# Designing a minibinder for a LigA-related protein

Our target was a DNA ligase LigA-related protein from Paenibacillus.

Target sequence: MTSRNDDFLTVATIMQRRRQFLVHSFLYYVLDESFISDGQFNDWCRELIQLQADHPDLCADLPYHELTKNLNTDFSAEAMGIGKSDYPLPIVSAALFTLHQHKKSKTAFKNFAEKYGYGLES

Starting binder: DSFEKIKKVVEEVLEEMKKVVKGGEDVVVILMKLEDQIFKVSREAGIDEDEKYNLWQYVVQKIEKLIKQ

In silico complex, binder last:
């Protein structure tokens, strides 16, 4: 096991890759939207798989462990059984905010999110 | 100016995180609080997902230096 301070950057990267996986999976499978290339998404997934394999003791304590622990070379949240209701609200909010910005919507974010069935604060 | 917006976000996040680091929190707790701060401030400033990624990388490196002092 590495010391706490030696792990800081590794933990930070795992957390970011887990967020990236969940946000873009929600966009793709739930909202039918894609704003990054398949190559970029797959690269992030490969990095996450490698990081989790290399640091199993770090991963269990990090956010979204249960949603990401079984990520494999299919890179598919749907194949992992992650359905619409499984996505944490912070992930859903981030995904919808990204969609809102990408569409350059003039609607307030709260009203935009309500169109997709989510009561989110701006 | 988007450069000025990003600079203000960085400064706000770092000032808040200095308090957290001085509190002697565990690494995971520090990073969870950082994530919450970046998410909140970036949304208010209208920073997109790619900019958040770069912001995260930059701020994480700055906080690591604070931890190692």
């Amino acid at each position: 096991m590495t010391s706490r301070n030696d792990d800081f950057l590794t933990v930070a990267t795992i957390m970011q890759r887990r967020r990236q996986f969940l946000v873009h999976s929600f966009l793709y499978y739930v909202l039918d939207e894609s704003f990054i290339s398949d190559g970029q998404f797959n690269d992030w997934c490969r990095e996450l798989i490698q990081l989790q394999a290399d640091h199993p003791d770090l991963c269990a304590d990090l956010p979204y462990h249960e949603l990401t622990k079984n990520l494999n070379t299919d890179f598919s949240a749907e194949a992992m059984g992650i359905g619409k209701s499984d996505y944490p609200l912070p992930i859903v909010s981030a995904a919808l905010f990204t969609l809102h910005q990408h569409k350059k919507s003039k609607t307030a974010f709260k009203n935009f999110a309500e169109k997709y069935g989510y009561g989110l604060e701006s | 100016d988007s450069f000025e917006k990003i600079k203000k976000v960085v400064e706000e996040v770092l000032e808040e995180m200095k308090k957290v680091v001085k509190g002697g929190e565990d690494v995971v707790v520090i990073l969870m609080k950082l994530e919450d701060q970046i998410f909140k401030v970036s949304r208010e400033a209208g920073i997109d997902e790619d900019e958040k990624y770069n912001l995260w990388q930059y701020v994480v490196q700055k906080i690591e230096k604070l931890i190692k002092q």

Every structure and binding outcome here was predicted by computation, not measured.

## 1. Binder positions 26 and 43

We began with isoleucine in place of Asp26, which grazed target Arg4, and lysine in place of Arg43, which hydrogen-bonded to target Ser93 and lay against Phe97 and Ser122. Predicted affinity turned out far lower than at the start. No reliable pose emerged, perhaps because lysine lacked arginine's broad, flat hydrogen-bonding group.

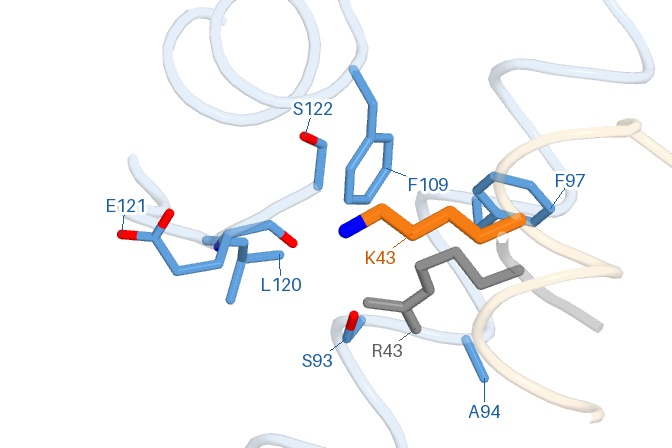
Binder Arg43 (gray) and its lysine replacement (orange) on the earlier pose, with target Ser93, Phe97 and Ser122 (blue). Each close-up shows one of several predicted models, with close polar atoms joined by dashes; the text follows the consensus of the predictions, so the two can differ.

## 2. Binder positions 26, 60 and 67

Next came glycine in place of Asp26, near target Arg4, alanine in place of Val60 and valine in place of Ile67. The latter two originals touched target Phe8, with Val60 also reaching target Ala12. Judged against the start, these changes conferred greatly diminished predicted binding. The binder could not be placed confidently; smaller side chains may have left Phe8 poorly covered.

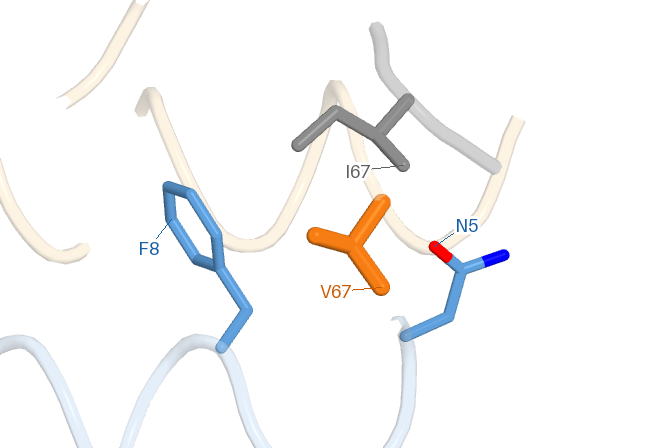
Valine replacing binder Ile67 on the earlier pose, with target Asn5 and Phe8.

## 3. Binder positions 31 and 53

This design had arginine in place of Leu31, which nestled among target Phe8, Val11, Ala12 and Met15, and isoleucine in place of Tyr53, which touched target Gln16 and Gln20 and hydrogen-bonded to Arg17. The computed outcome was a large loss against the start. No dependable complex appeared, plausibly because a charge suited that greasy patch poorly.

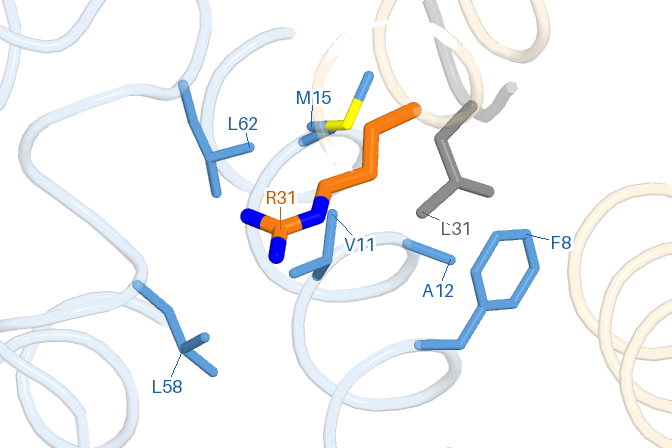
Arginine replacing binder Leu31, with target Phe8, Val11, Ala12 and Met15.

## 4. Binder positions 27, 47 and 68

Here we had tyrosine in place of Val27, which rested on target Phe8, threonine in place of Ile47, which brushed target Phe97 and Gln101, and serine in place of Lys68, which grazed target Asn5. The complex was predicted to form far less readily than the starting one. Its geometry was uncertain, though tyrosine may have crowded Phe8.

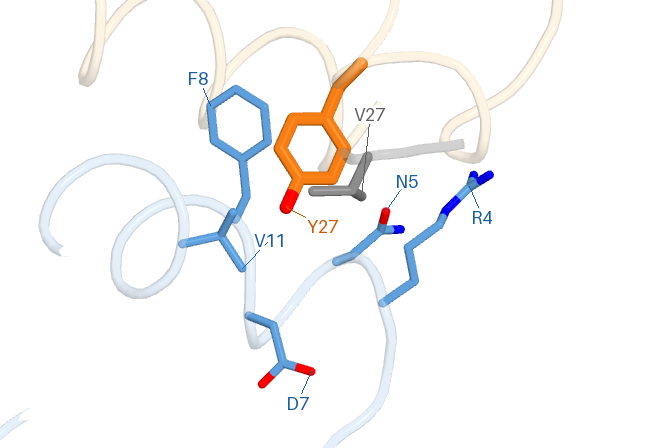
Tyrosine replacing binder Val27 on the earlier pose, with target Arg4, Phe8 and Val11.

## 5. Binder positions 31 and 53

Then came proline in place of Leu31, on the target's Phe8 patch, and aspartate in place of Tyr53, which met target Gln16, Arg17 and Gln20. This variant gained predicted affinity over the start and became the current lead.

Proline kept leucine's partners. Asp53 hydrogen-bonded to target Gln20 and made a backbone hydrogen bond with Gln16. Elsewhere, binder Lys68 settled against target Asn5, while binder Phe39 left target Ala94. Since proline usually strains a helix, the new polar bonds seemed the likelier benefit, but neither change was tested alone.

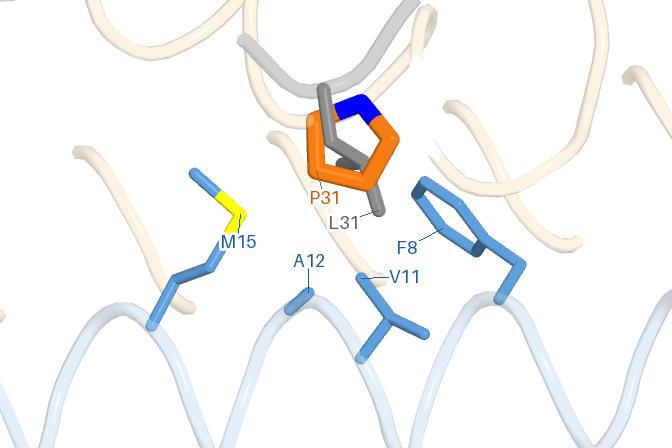
Proline replacing binder Leu31, with target Phe8, Val11, Ala12 and Met15.

## 6. Binder positions 26 and 43

The current lead received tryptophan in place of Asp26, now salt-bridged to target Arg4, and lysine in place of Arg43, which engaged target Ser93, Phe97 and Phe109. Modelled affinity turned out much lower. There was no trustworthy pose, so disruption at either site could have been responsible.

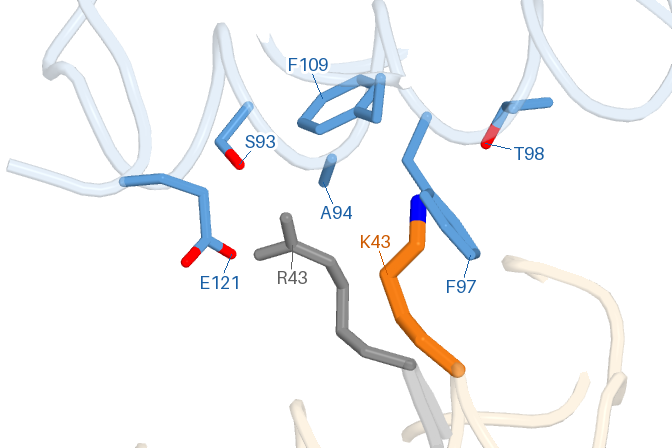
Lysine replacing binder Arg43 on the earlier pose, with target Ser93, Phe97 and Phe109.

## 7. Binder positions 35 and 43

Lysine in place of Arg43 came up again at the same site, now with leucine in place of Glu35, the salt-bridge partner of target Arg19. Against the current lead, the pair conferred sharply diminished predicted binding. No convincing arrangement emerged; leucine's inability to balance Arg19's charge may have contributed.

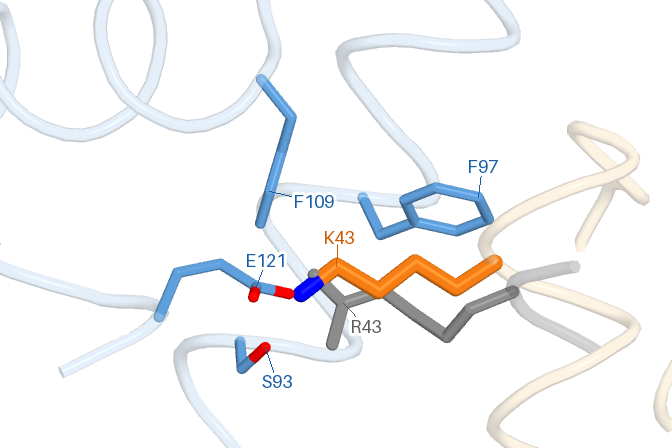
Lysine replacing binder Arg43 on the earlier pose, with target Ser93, Phe97, Phe109 and Glu121.

## 8. Binder positions 53 and 64

Next we had methionine in place of Asp53, which hydrogen-bonded with target Gln16 and Gln20, and glutamine in place of Glu64, which hydrogen-bonded to target Asn5. The computed outcome was a wash, so the current lead stayed.

Met53 kept the backbone bond and leaned on target Gln16, Arg19 and Gln20, while binder Gln64 touched target Asn5, Phe8 and Leu9. Binder Arg43 lost its hold on target Ser93 and Phe97. Added packing apparently offset the lost contacts.

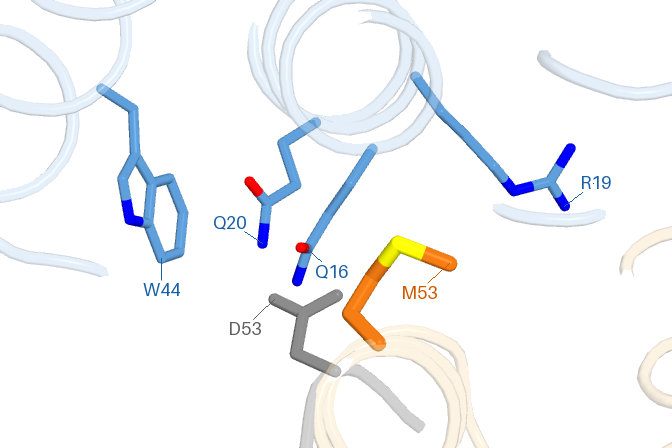
Methionine replacing binder Asp53, with target Gln16, Arg19 and Gln20.

## 9. Binder positions 32, 43 and 51

This design put glutamate in place of both Met32, which touched target Met15, and Arg43, beside target Ser93, Phe97 and Phe109. It also had valine in place of Glu51, which lacked a lasting partner. The complex was expected to form far less readily than the current lead's.

The binder sat differently, with both new glutamates disengaged and Val51 against target Met15, Gln16 and Arg19. Acidic groups probably could not sustain the original packing.

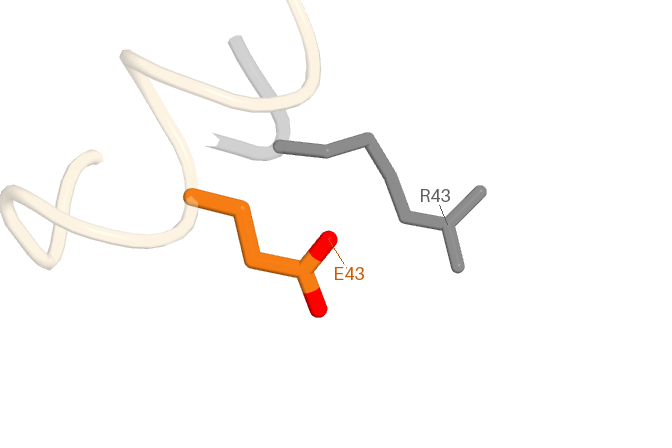
Glutamate replacing binder Arg43, with the old binder overlaid on the new pose and no target residue near enough to draw.

## 10. Binder positions 30, 60 and 64

Here came valine in place of Ile30 and alanine in place of Val60, both neighbours of target Phe8, plus arginine in place of Glu64, the partner of target Asn5. The variant lost much of the current lead's predicted affinity. Its placement was unresolved, but thinner packing around Phe8 was again a suspect.

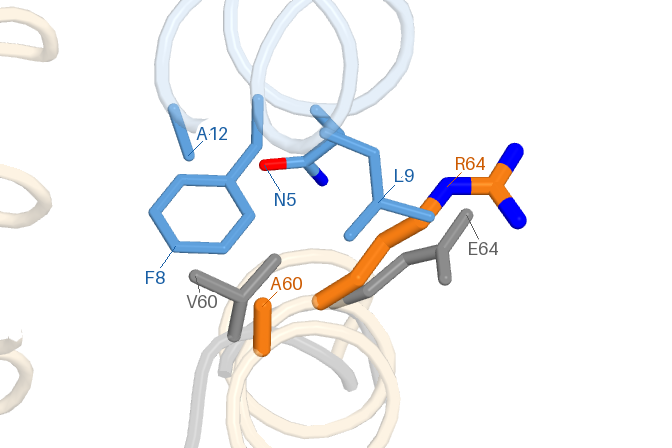
Arginine replacing binder Glu64 and alanine replacing Val60, with target Asn5, Phe8, Leu9 and Ala12.

## 11. Binder positions 46, 49 and 64

We then saw methionine in place of Gly46, which skimmed target Phe97 and Gln101, arginine in place of Glu49, which skimmed target Val23, His24 and Thr98, and asparagine in place of Glu64, bonded to target Asn5. Computed affinity turned out far below the current lead's. Without a credible pose, contacts could not explain why.

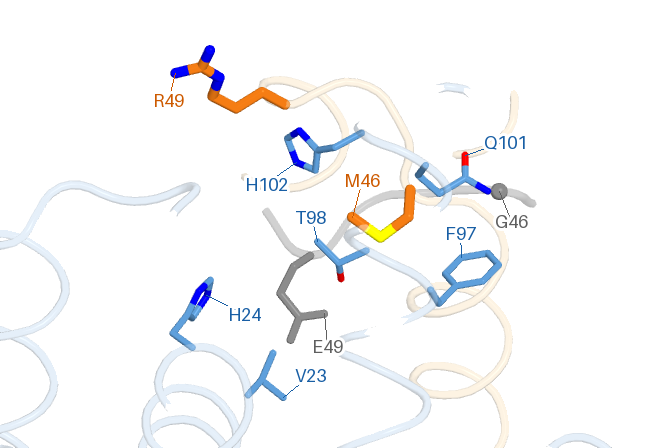
Arginine replacing binder Glu49 and methionine replacing Gly46 on the earlier pose, with target His24, Thr98 and Gln101.

## 12. Binder positions 27, 30 and 64

This design had isoleucine in place of Val27, which touched target Arg4 and Phe8, alanine in place of Ile30, also on Phe8, and aspartate in place of Glu64, bonded to target Asn5. Judged against the current lead, it showed greatly diminished predicted binding.

Ile27 kept only target Arg4, while the two shortened side chains hardly reached the target. Gains elsewhere seemingly could not repay the looser grip on Phe8.

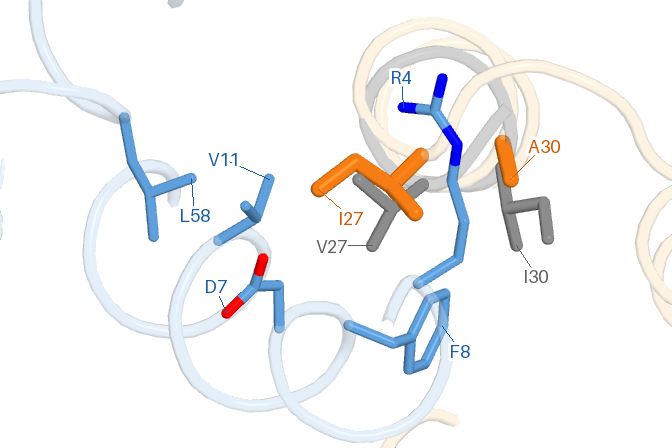
Isoleucine replacing binder Val27 and alanine replacing Ile30, with target Arg4, Phe8 and Val11.

## 13. Binder positions 31, 39 and 46

Next came leucine in place of Pro31, on the target's Phe8 patch, tyrosine in place of Phe39, which grazed target Ser93, and asparagine in place of Gly46, loosely beside target Phe97 and Gln101. The predicted outcome was a gain, making this the current lead.

Leu31 kept the same partners, Tyr39 hydrogen-bonded to target Ser93, and Asn46 made side-chain and backbone hydrogen bonds with target Gln101. Binder Ile47 added a backbone bond with Gln101, and binder Glu49 bonded to target Thr98. This network, a steadier helix, or both may have helped.

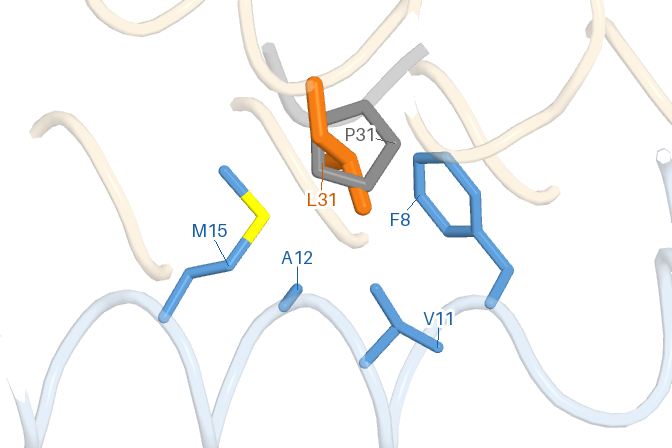
Leucine replacing binder Pro31, with target Phe8, Val11, Ala12 and Met15.

## 14. Binder positions 49, 57 and 64

That design received isoleucine in place of Glu49, bonded to target Thr98, glutamate in place of Gln57, which brushed target Gln16 and Arg17, and asparagine in place of Glu64, now against target Phe8 and Leu9. The complex was predicted to form more readily, and all three changes were kept.

Ile49 packed against target Thr98, Glu57 hydrogen-bonded to target Gln16, and Asn64 retained its predecessor's partners. The first two seemed the likelier contributors, though neither was isolated.

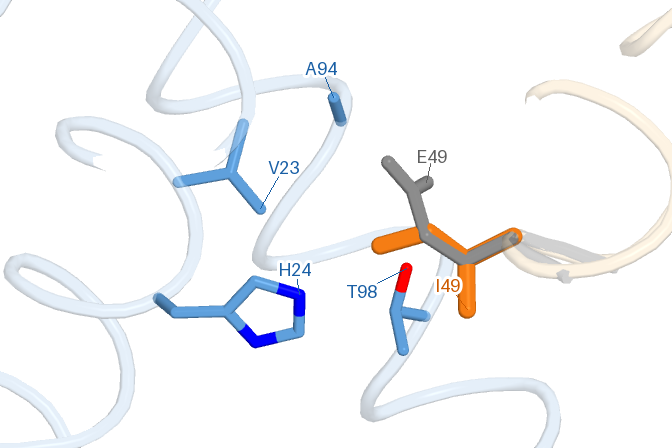
Isoleucine replacing binder Glu49, with target Val23, His24, Ala94 and Thr98.

## 15. Binder positions 35, 46 and 67

Here leucine stood in place of three residues: Glu35, paired with target Arg19; Asn46, bonded to target Gln101; and Ile67, against target Phe8. The variant lost considerable predicted affinity relative to the current lead.

Leu67 still met Phe8, but Leu35 merely brushed target Met15, and Leu46 kept only its backbone bond. Losing polar partners probably hurt, even though binder Asp50 took up a salt bridge with target Arg19.

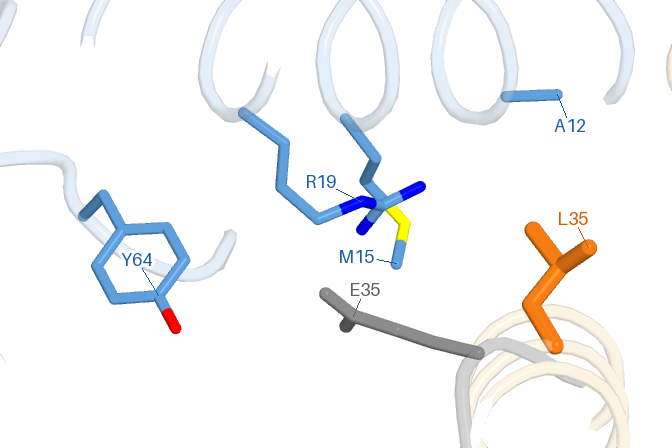
Leucine replacing binder Glu35, with target Met15, Arg19 and Tyr64.

## 16. Binder positions 30, 31 and 67

This design put lysine in place of Ile30, arginine in place of Leu31 and leucine in place of Ile67. All three originals met target Phe8, Ile30 only faintly. Predicted affinity turned out far below the current lead's.

The binder shifted. Its Arg31 hydrogen-bonded to target Asn5 and kept Phe8 but left the rest of that patch, while its Lys30 and Leu67 disengaged. The new charges probably resisted burial.

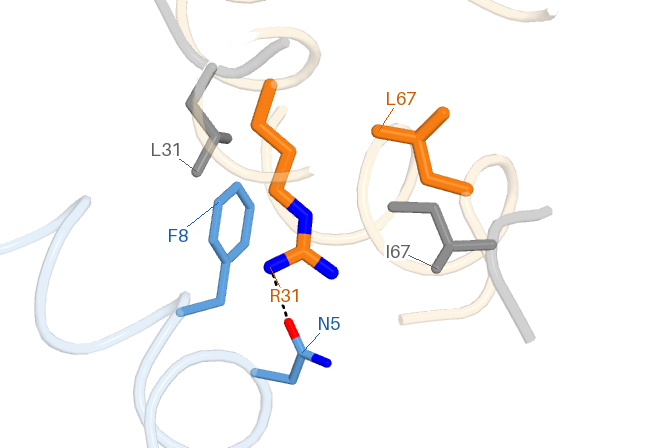
Arginine replacing binder Leu31 and leucine replacing Ile67, with the old binder overlaid on the new pose beside target Asn5 and Phe8.

## What the predictions favored

Design 14 was the best overall, with a confidently modelled interface and far better predicted binding than the start. It carried Tyr39, Asn46, Ile49, Asp53, Glu57 and Asn64, with Leu31 restored.

Final binder: DSFEKIKKVVEEVLEEMKKVVKGGEDVVVILMKLEDQIYKVSREANIDIDEKDNLWEYVVQKINKLIKQ

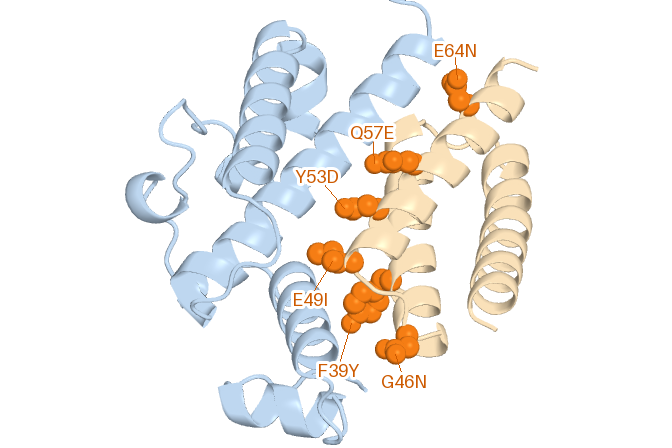
The final complex, with the target pale blue, the binder pale orange and side chains that differ from the start as orange spheres.

So what did this target want? Changes always came in groups, so individual roles remained inferences. First, the predictions favored a hydrophobic cover for target Phe8, built from binder Val27, Leu31, Val60, Ile63 and Ile67. Nearby, binder Trp56 lay along target Ala12, Met15, Gln16 and Arg19, while binder Val28 and Met32 met target Leu62 and Pro63.

Second, they favored matched polar partners on the binder: Glu35 for target Arg19, Tyr39 and Arg43 for target Ser93, Asn46 for target Gln101, and Asp53 and Glu57 for target Gln20 and Gln16. Binder Ile49 suited target Thr98, and binder positions 53 and 64 tolerated some variety.

Finally, they disfavored designs that shrank or charged the hydrophobic cover, put a bulky ring at binder position 27, traded Glu35 for leucine, or replaced Arg43, even with lysine.